# A helical minibinder on a cyanobacterial acyltransferase

A tryptophan juts from a strand of the acyltransferase of *Synechococcus* sp. BS56D, flanked by hydrophobic and polar neighbours. The first and third helices of a 64-residue minibinder lie across it. All structures and outcomes here are predictions, and none comes from experiment.

Target: MLFLTFSESLHLSMLSKALSSLNTLRIRLFSKVTVSYLRLLGADVCWTTLFYGPVSIIGDPANLSIGSHTKINHNVLINCTDLVSIGSYVTISSGVTLHTSTYQTFRVHVSAPIRIQSHVWIASSAVILPGVSIGTHSIVGALSLVTSSTPPNTVSFGSPARTIREIDSSWFNL

Starting binder: EEISSNEFKKEFLKRVLKEFIEEDGDEEAKELLKIVEEAEGEDDNEMFDDIMNEVNVKVLRKMQ

That tryptophan is the target's Trp121. Each mutant alters the binder, and is built on and compared with the best design so far.

## Asn56Tyr

Asn56Tyr is predicted to weaken binding. In helix 3, the asparagine hydrogen-bonds to the backbone of target Ala142 and rests against that residue and Phe157. Tyrosine keeps only Phe157, probably being too long to serve the nearby backbone.

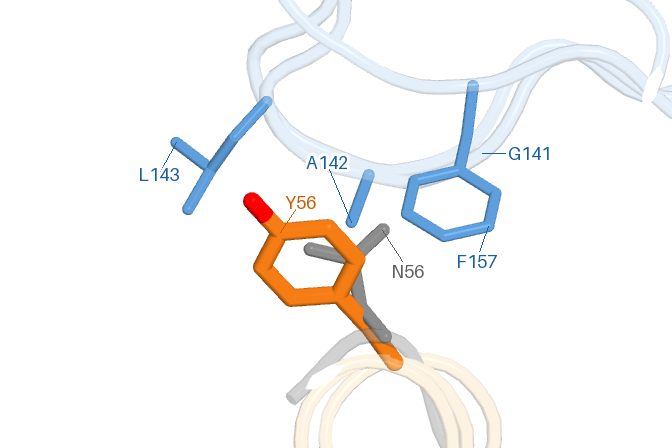
Asn56Tyr near target Ala142 and Phe157, with the old side chain gray, the new one orange and target residues blue. Throughout, dashed lines are the polar contacts of just the one model drawn; the discussion ignores those that don't recur across predictions.

## Val16Lys

Val16Lys scores level with the starting design. This helix 1 position grazes target Arg165 as valine and Ile164 as lysine, so little seems to be at stake. Valine stays.

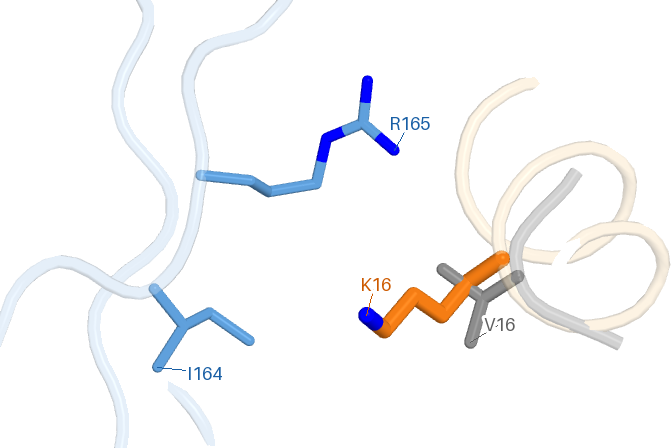
Val16Lys near target Ile164 and Arg165.

## Arg15Ile

With Arg15Ile, predicted binding weakens sharply. Both side chains reach target Trp171 from helix 1, though binder Glu11 loses touch with it in the mutant. Arginine can lay its long chain and flat, charged tip against an indole ring, which isoleucine may imitate poorly.

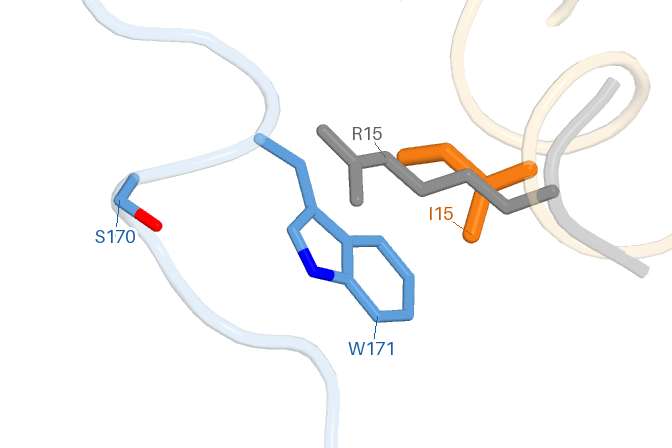
Arg15Ile beside target Trp171.

## Leu13Ile + Glu42Asp

Leu13Ile + Glu42Asp scores below the starting design. Position 13 still meets target Trp121, but the shorter aspartate in the binder's loop loses the salt bridge to target Arg28. Either that loss or isoleucine's poorer fit in a helix could be responsible.

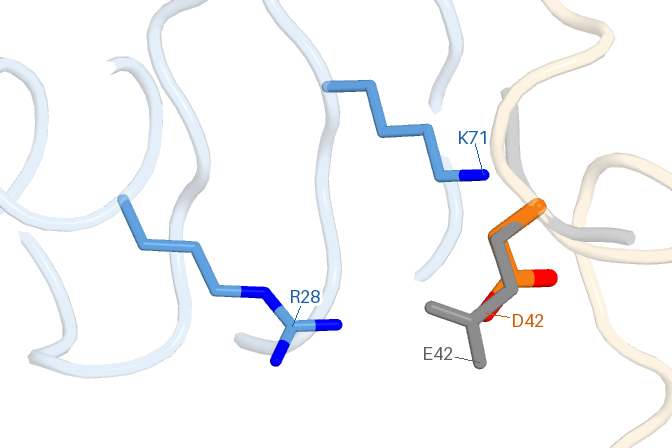
Glu42Asp near target Arg28 and Lys71.

## Glu7Phe + Phe12Glu

Glu7Phe + Phe12Glu is predicted to weaken binding greatly, and the binder cannot be placed reliably. Glu7 has no lasting target contact, whereas Phe12 lies on target Ile139 and Val155. Putting a charge on that hydrophobic patch is the likelier cause, although it is not tested alone.

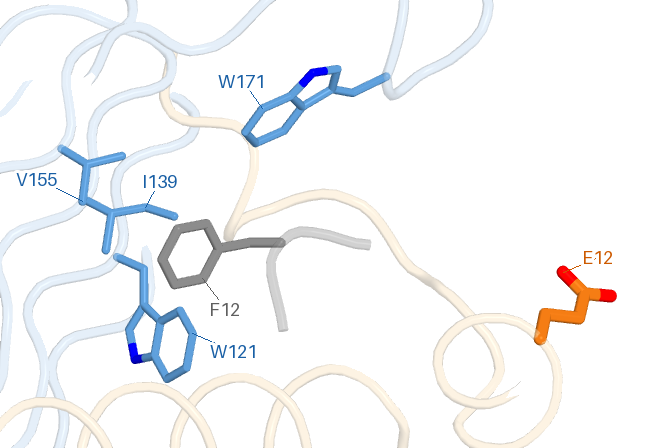
Phe12Glu, laid onto the earlier design's pose, near target Ile139 and Val155.

## Glu46Leu

Glu46Leu scores below the starting design. The helix 3 glutamate has no regular partner, and leucine only skims target Asn73 and His74. A hydrophobic group probably gains little at this polar edge, and binder Val59 also slips off target Ile164.

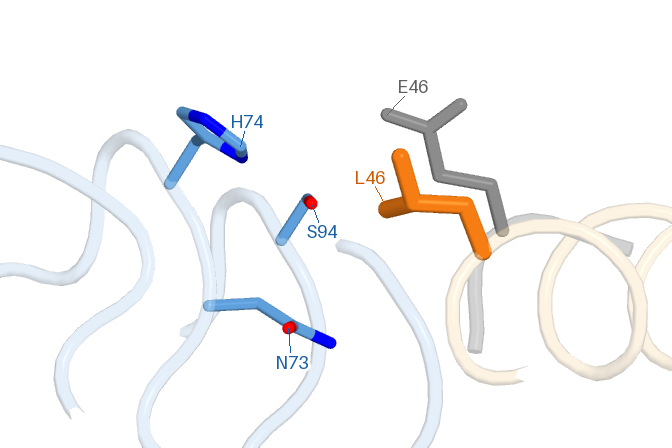
Glu46Leu near target Asn73 and His74.

## Phe12Ile + Val16Tyr

Together, Phe12Ile + Val16Tyr weaken predicted binding. Isoleucine keeps target Ile139 but trades Val155 for Ile167, Trp171 and Phe172, while tyrosine settles against Arg165. The new contacts may not replace the fit of a phenyl ring, but the two changes cannot be separated.

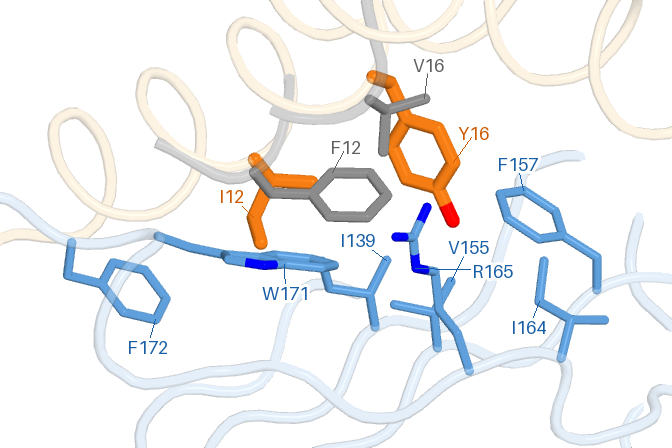
Phe12Ile + Val16Tyr near target Ile139, Val155, Arg165 and Trp171.

## Ser5Asn

Ser5Asn is predicted to strengthen binding and is carried forward. Early in helix 1, serine hardly reaches the target. Asparagine nestles against target Lys71 and Tyr89 and hydrogen-bonds to Thr91 and the backbone of Tyr89 and Val90. An amide, both donor and acceptor, appears well matched to this polar loop.

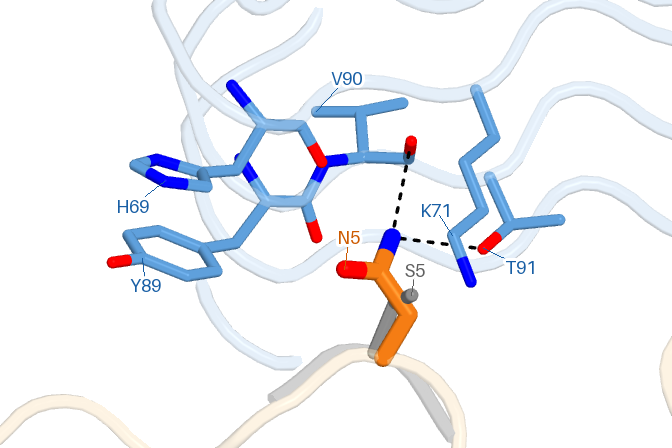
Ser5Asn near target Lys71, Tyr89, Val90 and Thr91.

## Glu11Gly

Glu11Gly scores above the Ser5Asn design and is kept too. Glycine gives up most of the glutamate's contact with target Trp171 and Phe172. Meanwhile, binder Phe8 reaches target Trp121, binder Phe12 reaches target Phe157, and the backbone of binder Ile3 bonds to target His119. Removing a charged side chain from this aromatic surface may let helix 1 seat better.

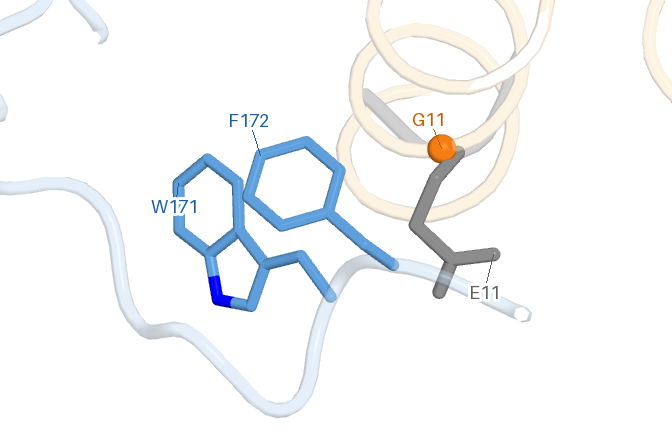
Glu11Gly beside target Trp171 and Phe172.

## Phe8Tyr + Lys9Leu

Phe8Tyr + Lys9Leu scores far below the best design so far, with no dependable binding pose. Phe8 sits among target Trp121, His137, Ile139 and Phe172, and Lys9 lies along target Thr91 and Trp121. The pocket may lack room for a hydroxyl, though leucine could share the blame.

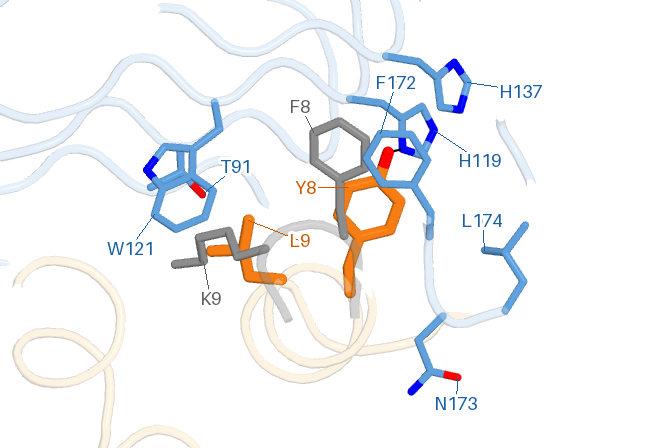
Phe8Tyr + Lys9Leu near target Thr91, Trp121, His137 and Phe172.

## Lys14Arg

Lys14Arg leaves predicted binding essentially unchanged and is not adopted. The charge is conserved, and a glancing contact merely moves from target Asn173 to Trp171.

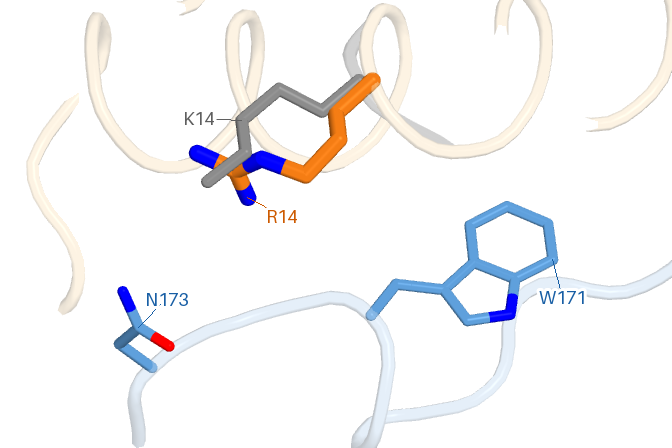
Lys14Arg near target Trp171 and Asn173.

## Asn5Gln + Val59Ile

Asn5Gln + Val59Ile is predicted to weaken binding. Glutamine keeps its bonds to target Val90 and Thr91 but swaps the backbone of Tyr89 for that of His69, and binder Ile3 leaves target His119. In helix 3, isoleucine adds contact with target Ile164. The longer amide may displace the binder's N-terminus.

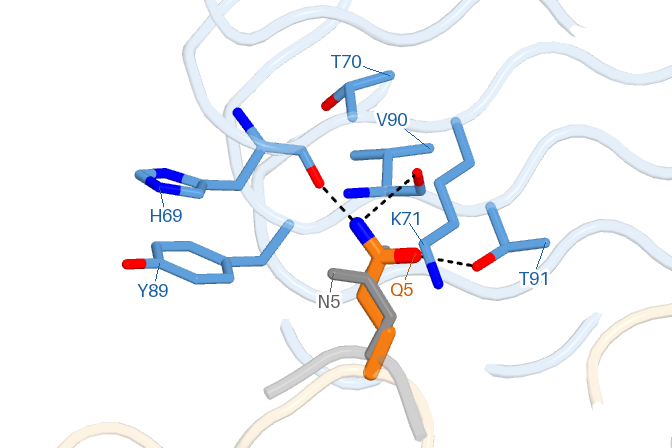
Asn5Gln near target His69, Tyr89, Val90 and Thr91.

## Phe8Met + Glu42Ala

Phe8Met + Glu42Ala scores below the best design so far. Methionine stays in the pocket but exchanges target Trp121 for His119. Glu42 by now only brushes target Lys71, so alanine forfeits little contact. The missing aromatic ring is the more plausible cause.

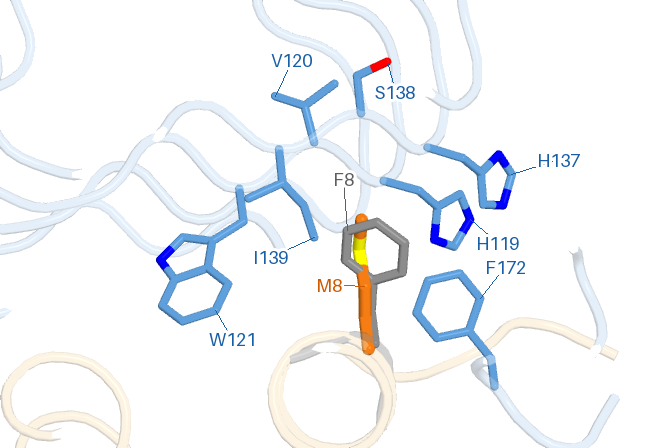
Phe8Met near target His119, Trp121, Ile139 and Phe172.

## Met52Pro

Predicted binding is much weaker with Met52Pro. Methionine spans target Trp121, Ala123 and Phe157, and proline holds none of them. Lacking a backbone NH, proline probably distorts helix 3 as well.

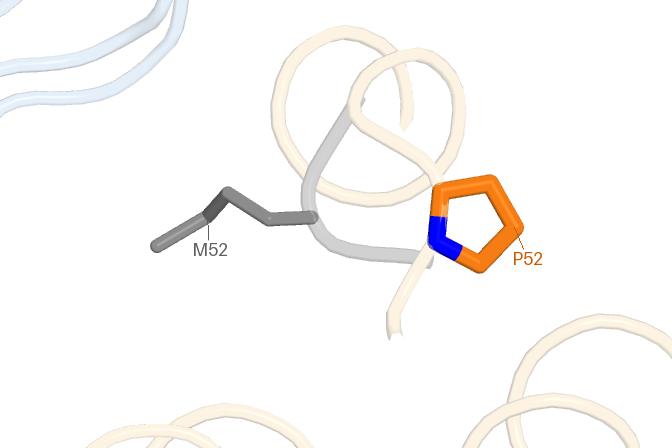
Met52Pro, with the old binder laid onto the new pose and no target residue close enough to draw.

## Val59Ile

Alone, Val59Ile scores about the same as the best design so far, and valine is retained. Isoleucine keeps target Phe157 and adds Ile164, while binder Phe12 loses Phe157. This neutrality points to Asn5Gln as the costly half of the earlier pair.

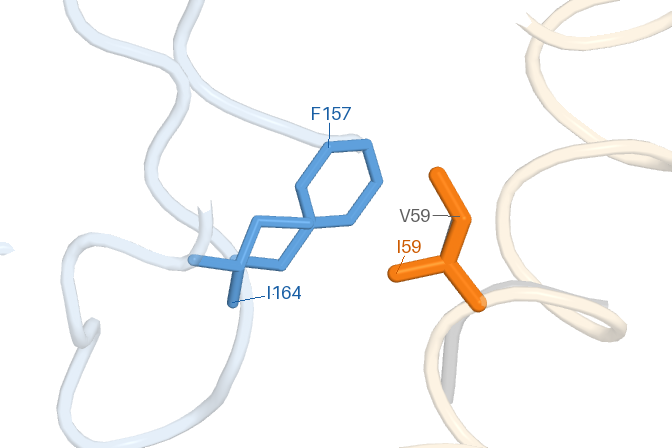
Val59Ile beside target Phe157 and Ile164.

## Glu2Thr + Asn56Asp

Glu2Thr + Asn56Asp is predicted to weaken binding severely. In the N-terminal loop, threonine stays on target Tyr89 but loses the hydrogen bond to His119. Aspartate preserves the contacts with target Ala142 and Phe157, yet brings a charge that may be costly to shield from water. Either change could account for the drop.

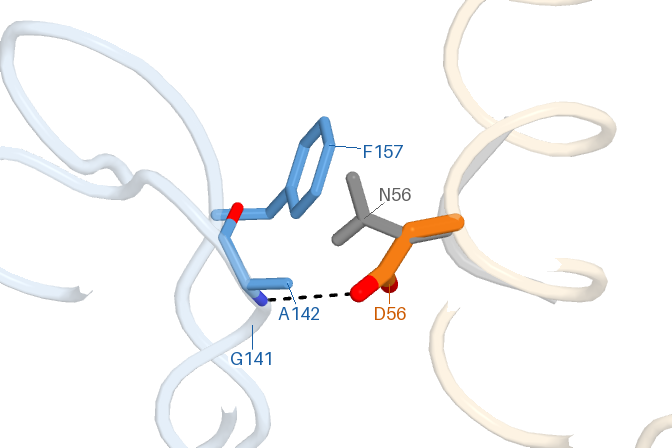
Asn56Asp near target Gly141, Ala142 and Phe157.

## Lys9Gln + Asn56Ser

Lys9Gln + Asn56Ser scores above the best design so far, and both changes are kept. Glutamine leaves target Thr91 but stays on Trp121. Serine retains the backbone bond to target Ala142 and the contact with Phe157. No new contact explains the gain, which could come from shedding charge at position 9, shedding bulk at 56, or both.

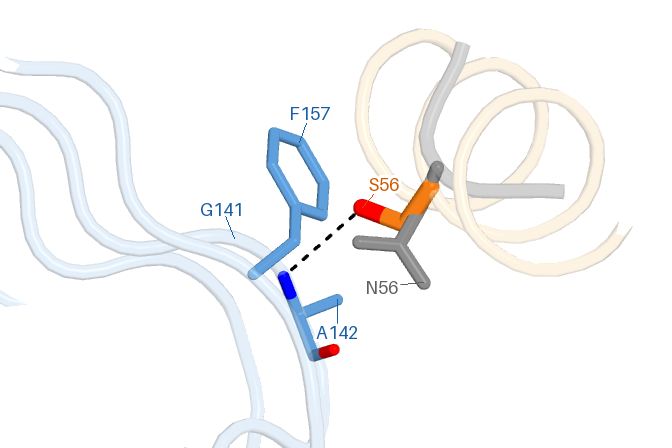
Asn56Ser near target Gly141, Ala142 and Phe157.

## Ile3Met

Ile3Met makes no appreciable difference to predicted binding, so isoleucine remains. Methionine loses target His119, backbone bond included, but keeps Phe172 and Leu174. Those hydrophobic contacts may be enough here.

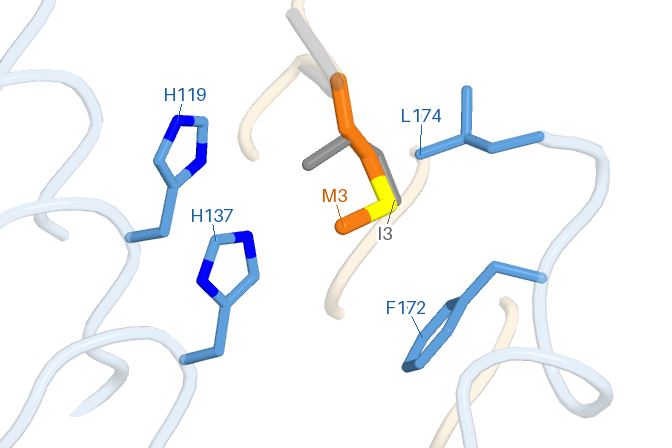
Ile3Met near target His119, Phe172 and Leu174.

## The resulting design

The best design overall carries Ser5Asn + Lys9Gln + Glu11Gly + Asn56Ser. It scores far above the start, and its interface is predicted with confidence.

Final binder: EEISNNEFQKGFLKRVLKEFIEEDGDEEAKELLKIVEEAEGEDDNEMFDDIMNEVSVKVLRKMQ

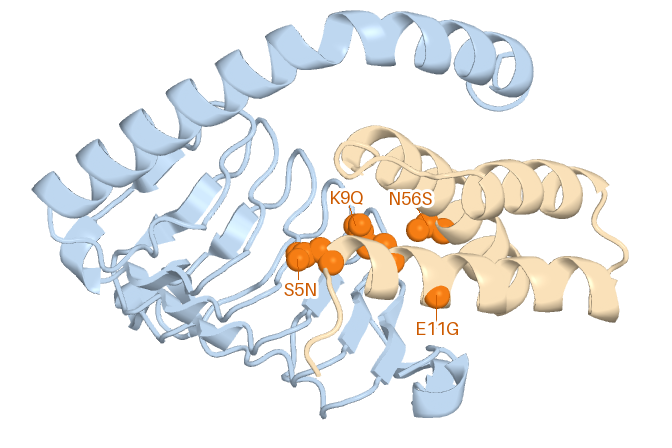
The final complex, with the target pale blue, the binder pale orange and the side chains changed from the start as orange spheres.

## What the target wants from a binder

The predictions favor a hydrophobic core over target Trp121, Ile139, Val155 and Phe157, supplied by the binder's Phe8, Phe12, Leu13 and Met52. Binder Val59 and Met63 extend it along helix 3. The case for phenylalanine at 8 and 12 rests on paired changes.

Around that core, they favor neutral polar side chains of the right length: asparagine at 5 for the target's Tyr89–Thr91 loop and, as a pair, glutamine at 9 on target Trp121 with serine at 56 by the backbone of target Ala142. Beside target Trp171, the preference is for arginine at 15 and glycine at 11. Binder positions 3, 14, 16 and 59 show some latitude.

They disfavor proline at 52, tyrosine at 56, isoleucine at 15 and leucine at the polar edge at 46. Less certainly, they argue against lengthening the amide at 5 or placing acids at 12 or 56.